Substitutions in a minibinder against a protein-tyrosine-phosphatase

An aspartate in a loop, next to the leucine and histidine of nearby strands, marks this site on a protein-tyrosine-phosphatase from Actinomycetes bacterium. Both ends of the target chain also border the site. The binder has 64 residues in three helices. All structures and outcomes here are computed, and nothing about binding has been measured.

Target sequence: MAPDSPRIMSVCSGNICRSPSMEVVIRYYFPGVEHGSSGTGNWHVGQGASREAVATWEDRGYQHDHRAQQFHPRFFEEFDLILVADSGHMKAVRAMAPNDDALAKIHYLREFDLEADGEVDLADPYYGTRKDYEEVFDIIERSVSELHRRLQENL

Starting binder sequence: MSLRERLKATLDRMVERMGPAGIVQFALKASMRTDLTPEDRADTRQLIREAKARYERKQREAAQ

Co-folded model of the target and the binder:
Amino acid sequence: MAPDSPRIMSVCSGNICRSPSMEVVIRYYFPGVEHGSSGTGNWHVGQGASREAVATWEDRGYQHDHRAQQFHPRFFEEFDLILVADSGHMKAVRAMAPNDDALAKIHYLREFDLEADGEVDLADPYYGTRKDYEEVFDIIERSVSELHRRLQENL
Amino acid sequence: MSLRERLKATLDRMVERMGPAGIVQFALKASMRTDLTPEDRADTRQLIREAKARYERKQREAAQ
Repeated sequence: MAPDSPRIMSVCSGNICRSPSMEVVIRYYFPGVEHGSSGTGNWHVGQGASREAVATWEDRGYQHDHRAQQFHPRFFEEFDLILVADSGHMKAVRAMAPNDDALAKIHYLREFDLEADGEVDLADPYYGTRKDYEEVFDIIERSVSELHRRLQENL
Repeated sequence: MSLRERLKATLDRMVERMGPAGIVQFALKASMRTDLTPEDRADTRQLIREAKARYERKQREAAQ
């Protein structure tokens, strides 16, 4: 099927804070296709998103029931775009890519953040306060909004 | 070779290698270029629409 919208896999470490939040915003902007999120590690597989992440997105009107999963190389074929939260995730996901075409699908989320000023890493709010989750979520919304705008111009 | 022809050749190669993901990657790269005129961007959008249509036809034909 020619894409009306890309299928997007979001990636962080544990798949309970950053990447579920990315997925939630992506589902809002890119409805009607499959999206997902996953972690480079397996520590939280089967768990829901962190309470602070859920509270943050619910307070903003989003709804999403999340279960953590580990990134799998099959996702390179199942998704059109793979968004990573930081440079550690970039390194891990690139190491699993089977070829240059898979490598081409991998982008930093903050590549689309017009306010990043060269910064590619999305801070990990795991040990932070609700304010840290709010700041991370602001960056996610800003980045996904710009990604959507760029693809709407052409798709 | 014109720019339009070069863009089409690149897009067609990416679709052949990657299918629909090739269209997505091509669209992202085009959106980040600073050297395209408004006419070039209109051409790019048309090339993408045409590539989508060709891919959909191939998929329907293969399913028959």

In the starting model, binder helix 1 meets target Asp101 and Lys105. Helix 2 runs from target Pro3 and Asp80, past His107, to Phe112, Arg150 and Leu151, while helix 3 touches the target's two termini. This design is the first reference. Each candidate is made from the current reference and compared with it, and all substitutions are in the binder.

Candidate 1 is Met18Lys, replacing a helix 1 methionine that rests against target Asp101 and Lys105. The substitution is predicted to be very harmful and is dropped. The complex cannot be modelled with confidence, so there are no new contacts to read. Plausibly, a positive charge beside target Lys105 is a poor replacement for a neutral side chain that can lie along it.

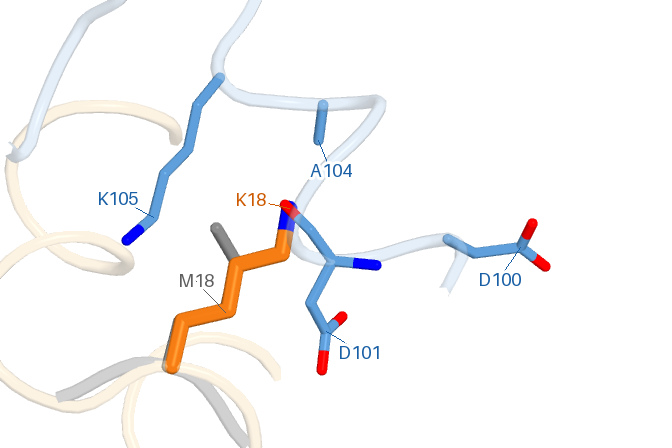
Met18Lys laid onto the earlier pose near target Asp100, Asp101, Ala104 and Lys105, with the old side chain gray, the new one orange and target residues blue. The close-ups each come from a single predicted structure, whose polar contacts are dashed; the text counts only contacts that most of the models share.

Candidate 2 carries Pro20Arg in helix 2, where the proline touches target Pro3. This is predicted to be helpful, and the candidate becomes the reference. The arginine lies against target Asp80, forms a salt bridge with it and hydrogen-bonds to the backbone of target Ser5. Positive charge near the aspartate seems to outweigh both the closeness of target Arg7 and the loss of some helix 3 contacts with the target's N-terminus.

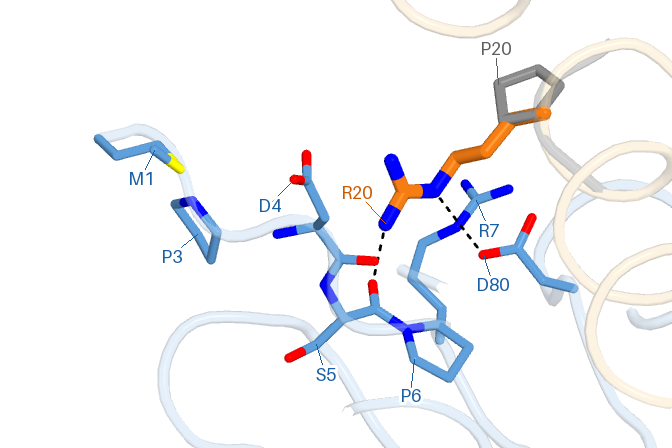
Pro20Arg with target Pro3, Ser5, Arg7 and Asp80.

In candidate 3, Val24Tyr enlarges a helix 2 residue seated on target Pro6 and Asp80. It is predicted to be harmless, with no real gain, so valine stays. The tyrosine keeps both contacts, reaches target Ser5 and Leu155, and hydrogen-bonds to the target backbone at Pro3 and Ser5. These loops apparently have room for a ring, though the added contacts bring no evident advantage.

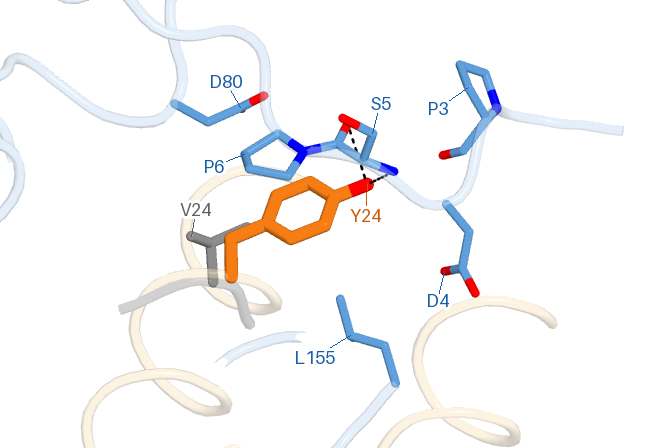
Val24Tyr with target Pro3, Ser5, Pro6, Asp80 and Leu155.

Candidate 4, Leu28Trp, alters the helix 2 leucine that nestles among target Leu81, Phe112 and Leu151. The change is predicted to be strongly harmful, and leucine is retained. Tryptophan still touches target Phe112 but exchanges the two leucines for His107 and Leu147, and other binder residues pick up contacts at target Pro3 and Leu81. The indole is probably too bulky to sit in this hydrophobic patch as leucine does.

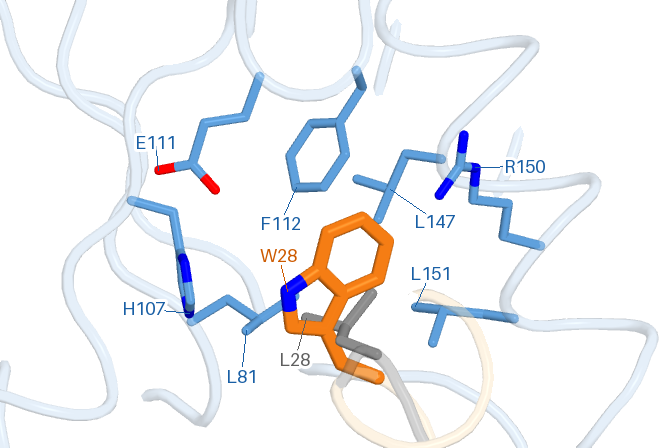
Leu28Trp with target Leu81, His107, Phe112, Leu147 and Leu151.

Candidate 5 reverses a charge in helix 3 with Arg45Glu, where the arginine leans on target Glu153. The reversal is predicted to be harmless, and the reference stands. Glutamate only grazes target Glu153 and Asn154, which may explain why the like charge is tolerated. Binder Ala27 gains a contact with target Asn154, while binder Arg20 loses its salt bridge and hydrogen bond without an apparent net cost.

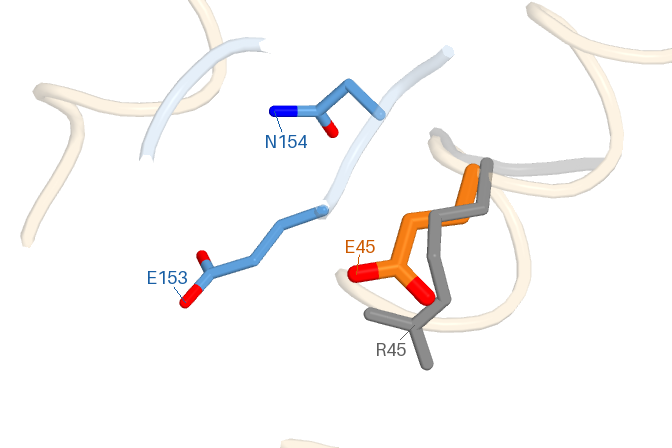
Arg45Glu with target Glu153 and Asn154.

Met32Phe, candidate 6, replaces a helix 2 methionine in contact with target Glu111. It is predicted to be helpful and joins Arg20 in the reference. The ring settles against target Phe112 and Arg150, and neighbouring binder Ser31 now hydrogen-bonds to that arginine through both backbone and side chain. The gain could come from these contacts or from removing methionine, and this comparison cannot separate the two.

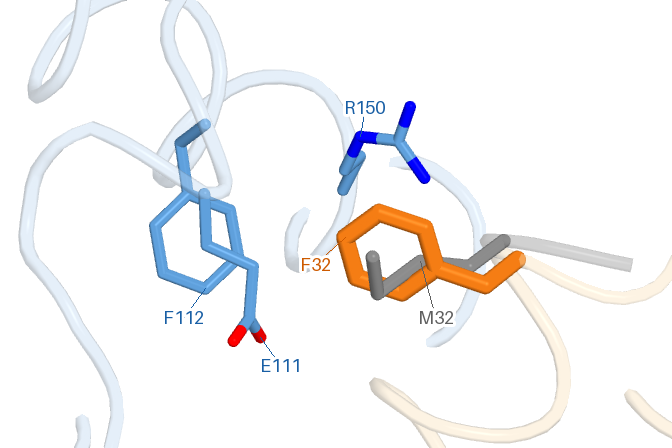
Met32Phe with target Glu111, Phe112 and Arg150.

Candidate 7 is Glu39Ala, at a helix 3 position with no lasting target contact. The substitution is predicted to be harmless and is not carried forward. Alanine is equally disengaged, which probably accounts for the result. Binder Arg20 stops resting on target Asp80, with no evident penalty.

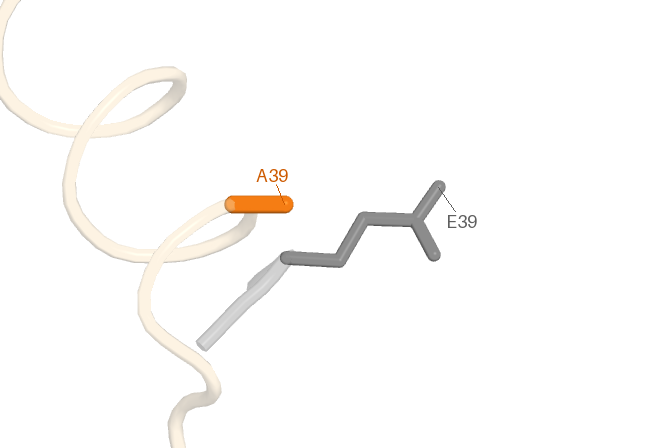
Glu39Ala, with no target residue close enough to draw.

In candidate 8, Lys52Asn shortens a helix 3 residue that forms a salt bridge with target Asp4 and a hydrogen bond to the backbone of target Leu155. This is predicted to be harmless, and lysine remains. Asparagine gives up both interactions and merely brushes target Asp4. Polar links to chain ends may be worth little because such ends tend to be mobile and exposed to water.

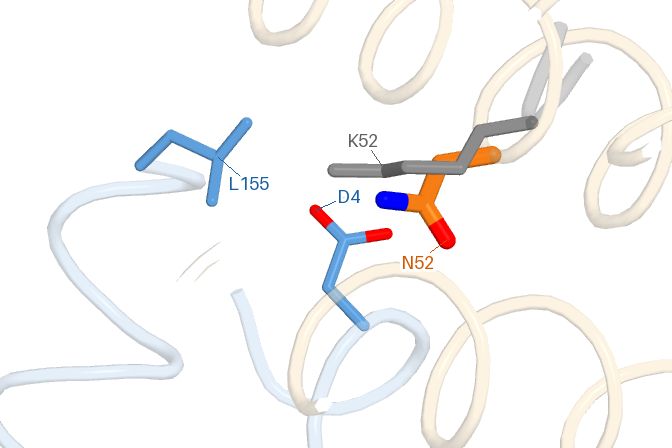
Lys52Asn with target Asp4 and Leu155.

Candidate 9 makes Arg45Lys, where the reference arginine now only skims target Glu153 and Asn154. The exchange is predicted to be harmless and leaves the reference unchanged. Lysine lies against target Glu153 and hydrogen-bonds to its backbone. Since arginine, lysine and glutamate fare alike, charge seems unimportant at this edge of the interface.

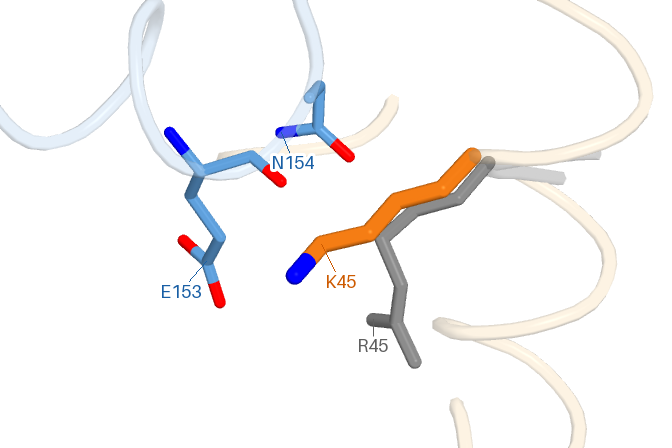
Arg45Lys with target Glu153 and Asn154.

Candidate 10 combines Ser2Thr+Leu7Met, in the binder's opening loop and helix 1, where neither residue holds a target contact. The pair is predicted to be harmless and is set aside. Neither new side chain engages the target, and both changes are presumably mild enough to preserve the fold.

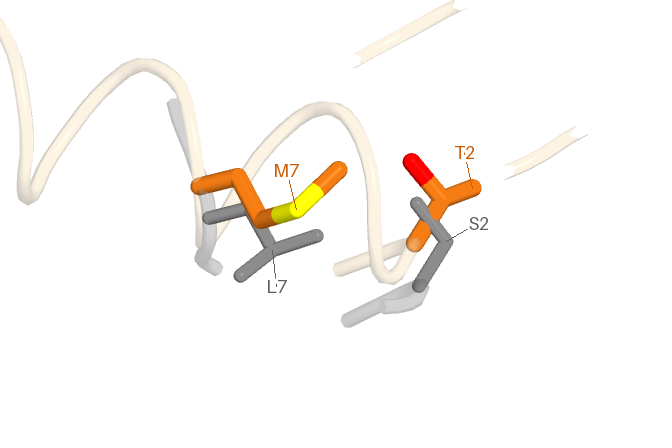
Ser2Thr+Leu7Met, with no target residue near enough to show.

Ala21Val, candidate 11, adds two methyl groups to a helix 2 alanine that sits against target Asp80. It is predicted to be severely harmful, so alanine stays. Valine touches target Asp80 and Lys105, while binder Met18 loses its contact with that lysine and binder Val24 moves from target Asp80 to Leu81. The branched side chain likely crowds a tight spot and displaces its neighbours. Valine's lower helix preference may add to the cost.

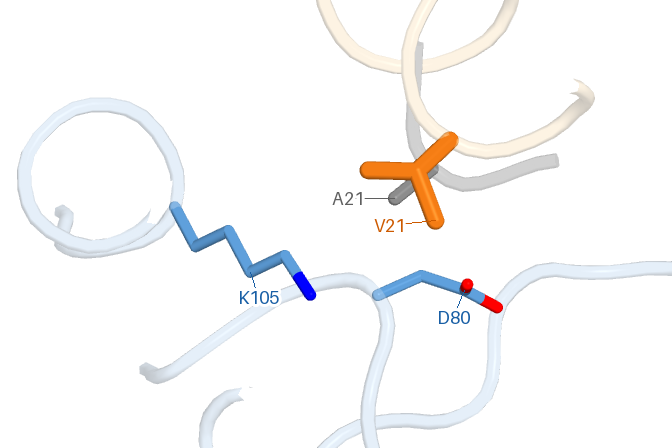
Ala21Val with target Asp80 and Lys105.

Candidate 12, Phe32Ser, removes the ring that lies on target Phe112 and Arg150. The change is predicted to be harmless, and the reference keeps phenylalanine. Serine makes no stable target contact, and binder Ser31 loses its hydrogen bonds to target Arg150. The contacts do not explain this tolerance, which cautions against crediting the earlier gain at position 32 to aromatic packing.

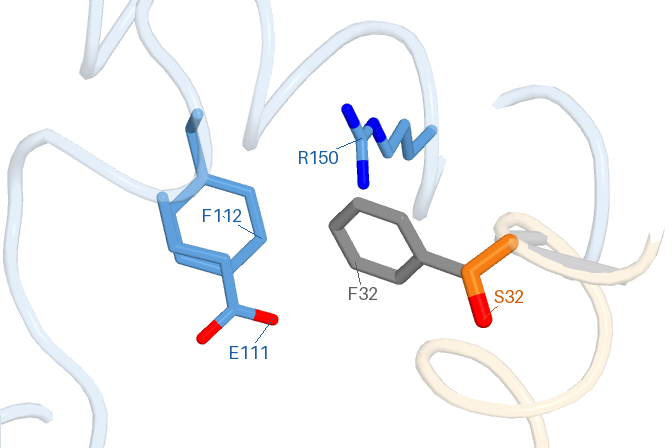
Phe32Ser with target Glu111, Phe112 and Arg150.

Candidate 13 applies Met18Lys to the present reference, whose methionine still lies against target Asp101 and Lys105. Again it is predicted to be very harmful and is discarded. No reliable binding pose emerges, even with binder Arg20 and Phe32 present. The repeat suggests that the trouble belongs to lysine at this position.

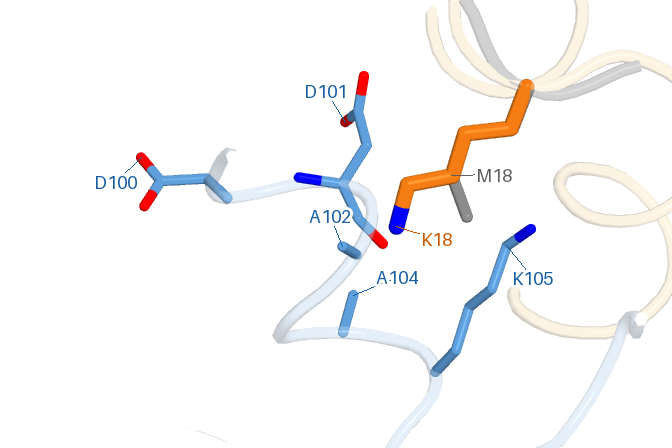
Met18Lys laid onto the earlier pose near target Asp100, Asp101, Ala102, Ala104 and Lys105.

Candidate 14 pairs Ser2Thr+Glu39Ala, at loop and helix 3 positions that lack persistent target contacts. Together they are predicted to be harmless, and neither is kept. Both new residues stay out of the interface, the likely reason they matter as little here as in their earlier appearances.

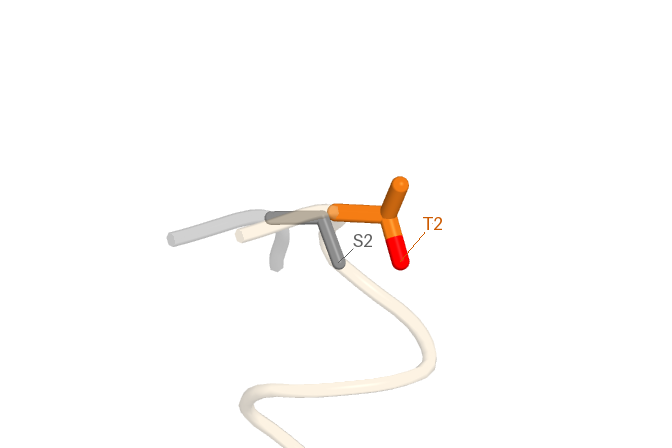
Ser2Thr, with no target residue within drawing range.

In candidate 15, Arg20Glu reverses the charge of a residue that rests on target Asp80, close to target Arg7. The reversal is predicted to be highly harmful, and arginine is retained. Glutamate finds no steady partner and the pose shifts. Binder Arg17 and Met18 lose their packing in the target's Asp101 and Lys105 region, binder Leu28 meets target Pro6 and Asp80, and binder Ser31 hydrogen-bonds to target Asn154. Repulsion from target Asp80 is a plausible cause, consistent with arginine's advantage over proline.

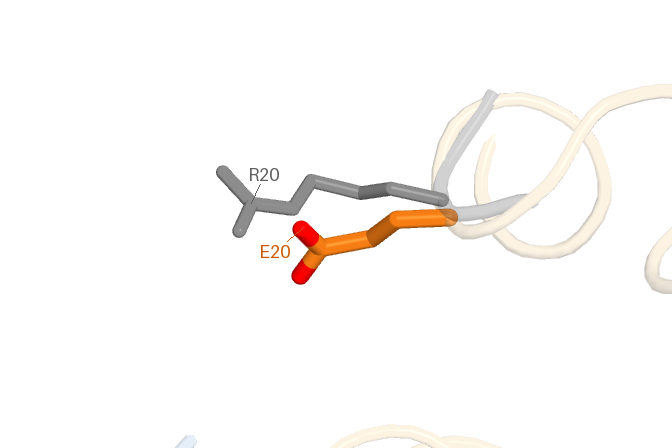
Arg20Glu with the old binder laid onto the new pose and no target residue close enough to draw.

Candidate 16 is Ala27Lys+Glu56Asp. The helix 2 alanine touches target Leu155, and the helix 3 glutamate sits near the like charge of target Asp4. The combination is predicted to be harmless and is not adopted. Lysine lies along target Leu151 and hydrogen-bonds to its backbone, while aspartate just reaches target Ala2. Binder Thr44 gains a contact with target Leu155 as binder Ile48 loses one with target Asn154. This region seems adaptable, although opposing effects could be cancelling.

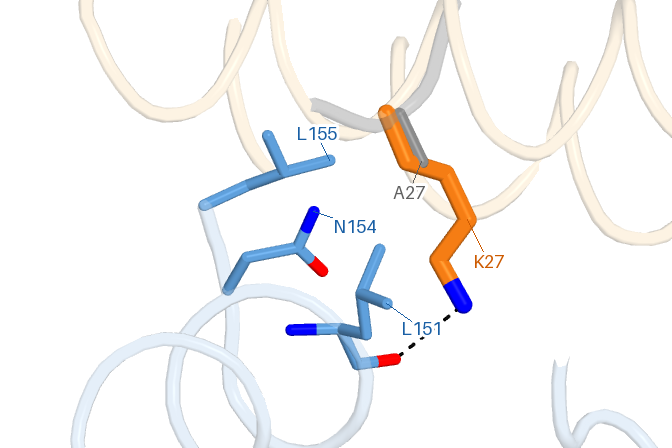
Ala27Lys with target Leu151, Asn154 and Leu155.

Candidate 17 makes Arg20Gly+Gln25Ser in helix 2. The arginine lies on target Asp80, and the glutamine hydrogen-bonds to that residue's backbone and to target His107. This pair is predicted to be very harmful, so the reference holds. Glycine has only faint contact with target Asp80 and serine with target Ala104, while binder Val24 picks up target Leu81. Lost charge, lost hydrogen bonds and glycine's flexibility could all contribute, and neither substitution can be blamed alone.

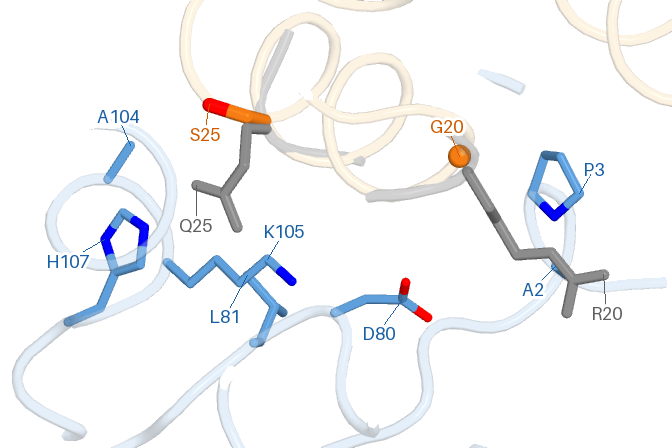
Arg20Gly+Gln25Ser with target Pro3, Asp80, Leu81, Ala104 and His107.

Candidate 18 carries Arg6Gln+Thr44Val. The helix 1 arginine has no consistent target contact, and the helix 3 threonine scarcely meets target Asn154. The pair is predicted to be helpful and enters the reference. Glutamine remains uninvolved and valine still only grazes target Asn154, but the backbone of binder Ala27 gains a hydrogen bond to that asparagine. A subtle change in how the binder's helices pack is possible. The direct contacts do not explain the gain, and neither substitution is tested alone.

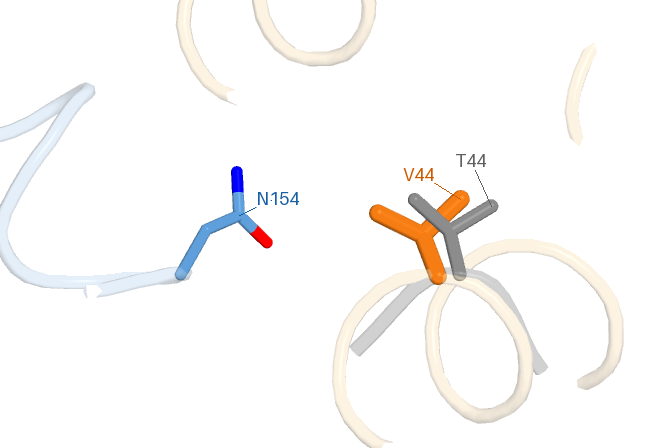
Thr44Val with target Asn154.

The best design overall is candidate 18, which carries Arg6Gln+Pro20Arg+Met32Phe+Thr44Val. It is predicted to be far better than the starting binder, and its interface is modelled with confidence.

Final binder sequence: MSLREQLKATLDRMVERMGRAGIVQFALKASFRTDLTPEDRADVRQLIREAKARYERKQREAAQ

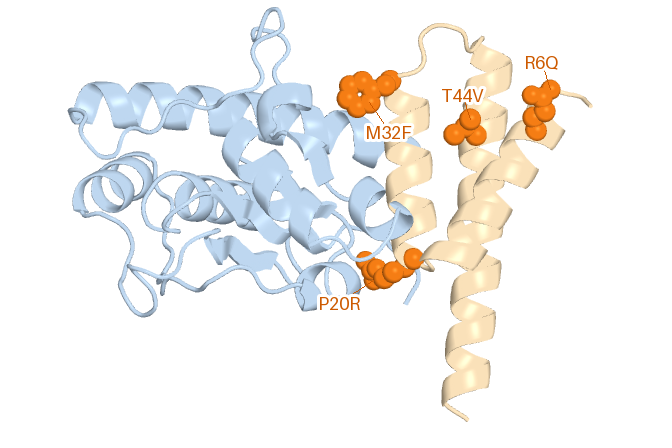
The whole final complex, with the target pale blue, the binder pale orange and the side chains that differ from the start as orange spheres.

The predictions favor an interface carried by binder helix 2 and supported by helix 1. On the binder, they prefer arginine at position 20 near target Asp80, a small alanine at 21 against the same aspartate, and leucine at 28 on target Phe112 and Leu151. They also favor keeping binder Met18 against target Asp101 and Lys105, beside the salt bridge made by binder Arg17, which is never varied. Binder Gln25, linking the target's Asp80 backbone to His107, looks worth keeping, though it is changed only together with position 20.

At binder position 32, the predictions prefer phenylalanine to methionine, yet serine does about as well as phenylalanine, so a ring appears optional. Binder Gln6 and Val44 are favored as a pair. Positions 24, 27, 45, 52 and 56 tolerate the substitutions tried, and extra contacts there bring no predicted gain. The choices to avoid, by these predictions, are lysine at 18, negative charge at 20, a branched valine at 21, a bulky tryptophan at 28, and trimming 20 and 25 together.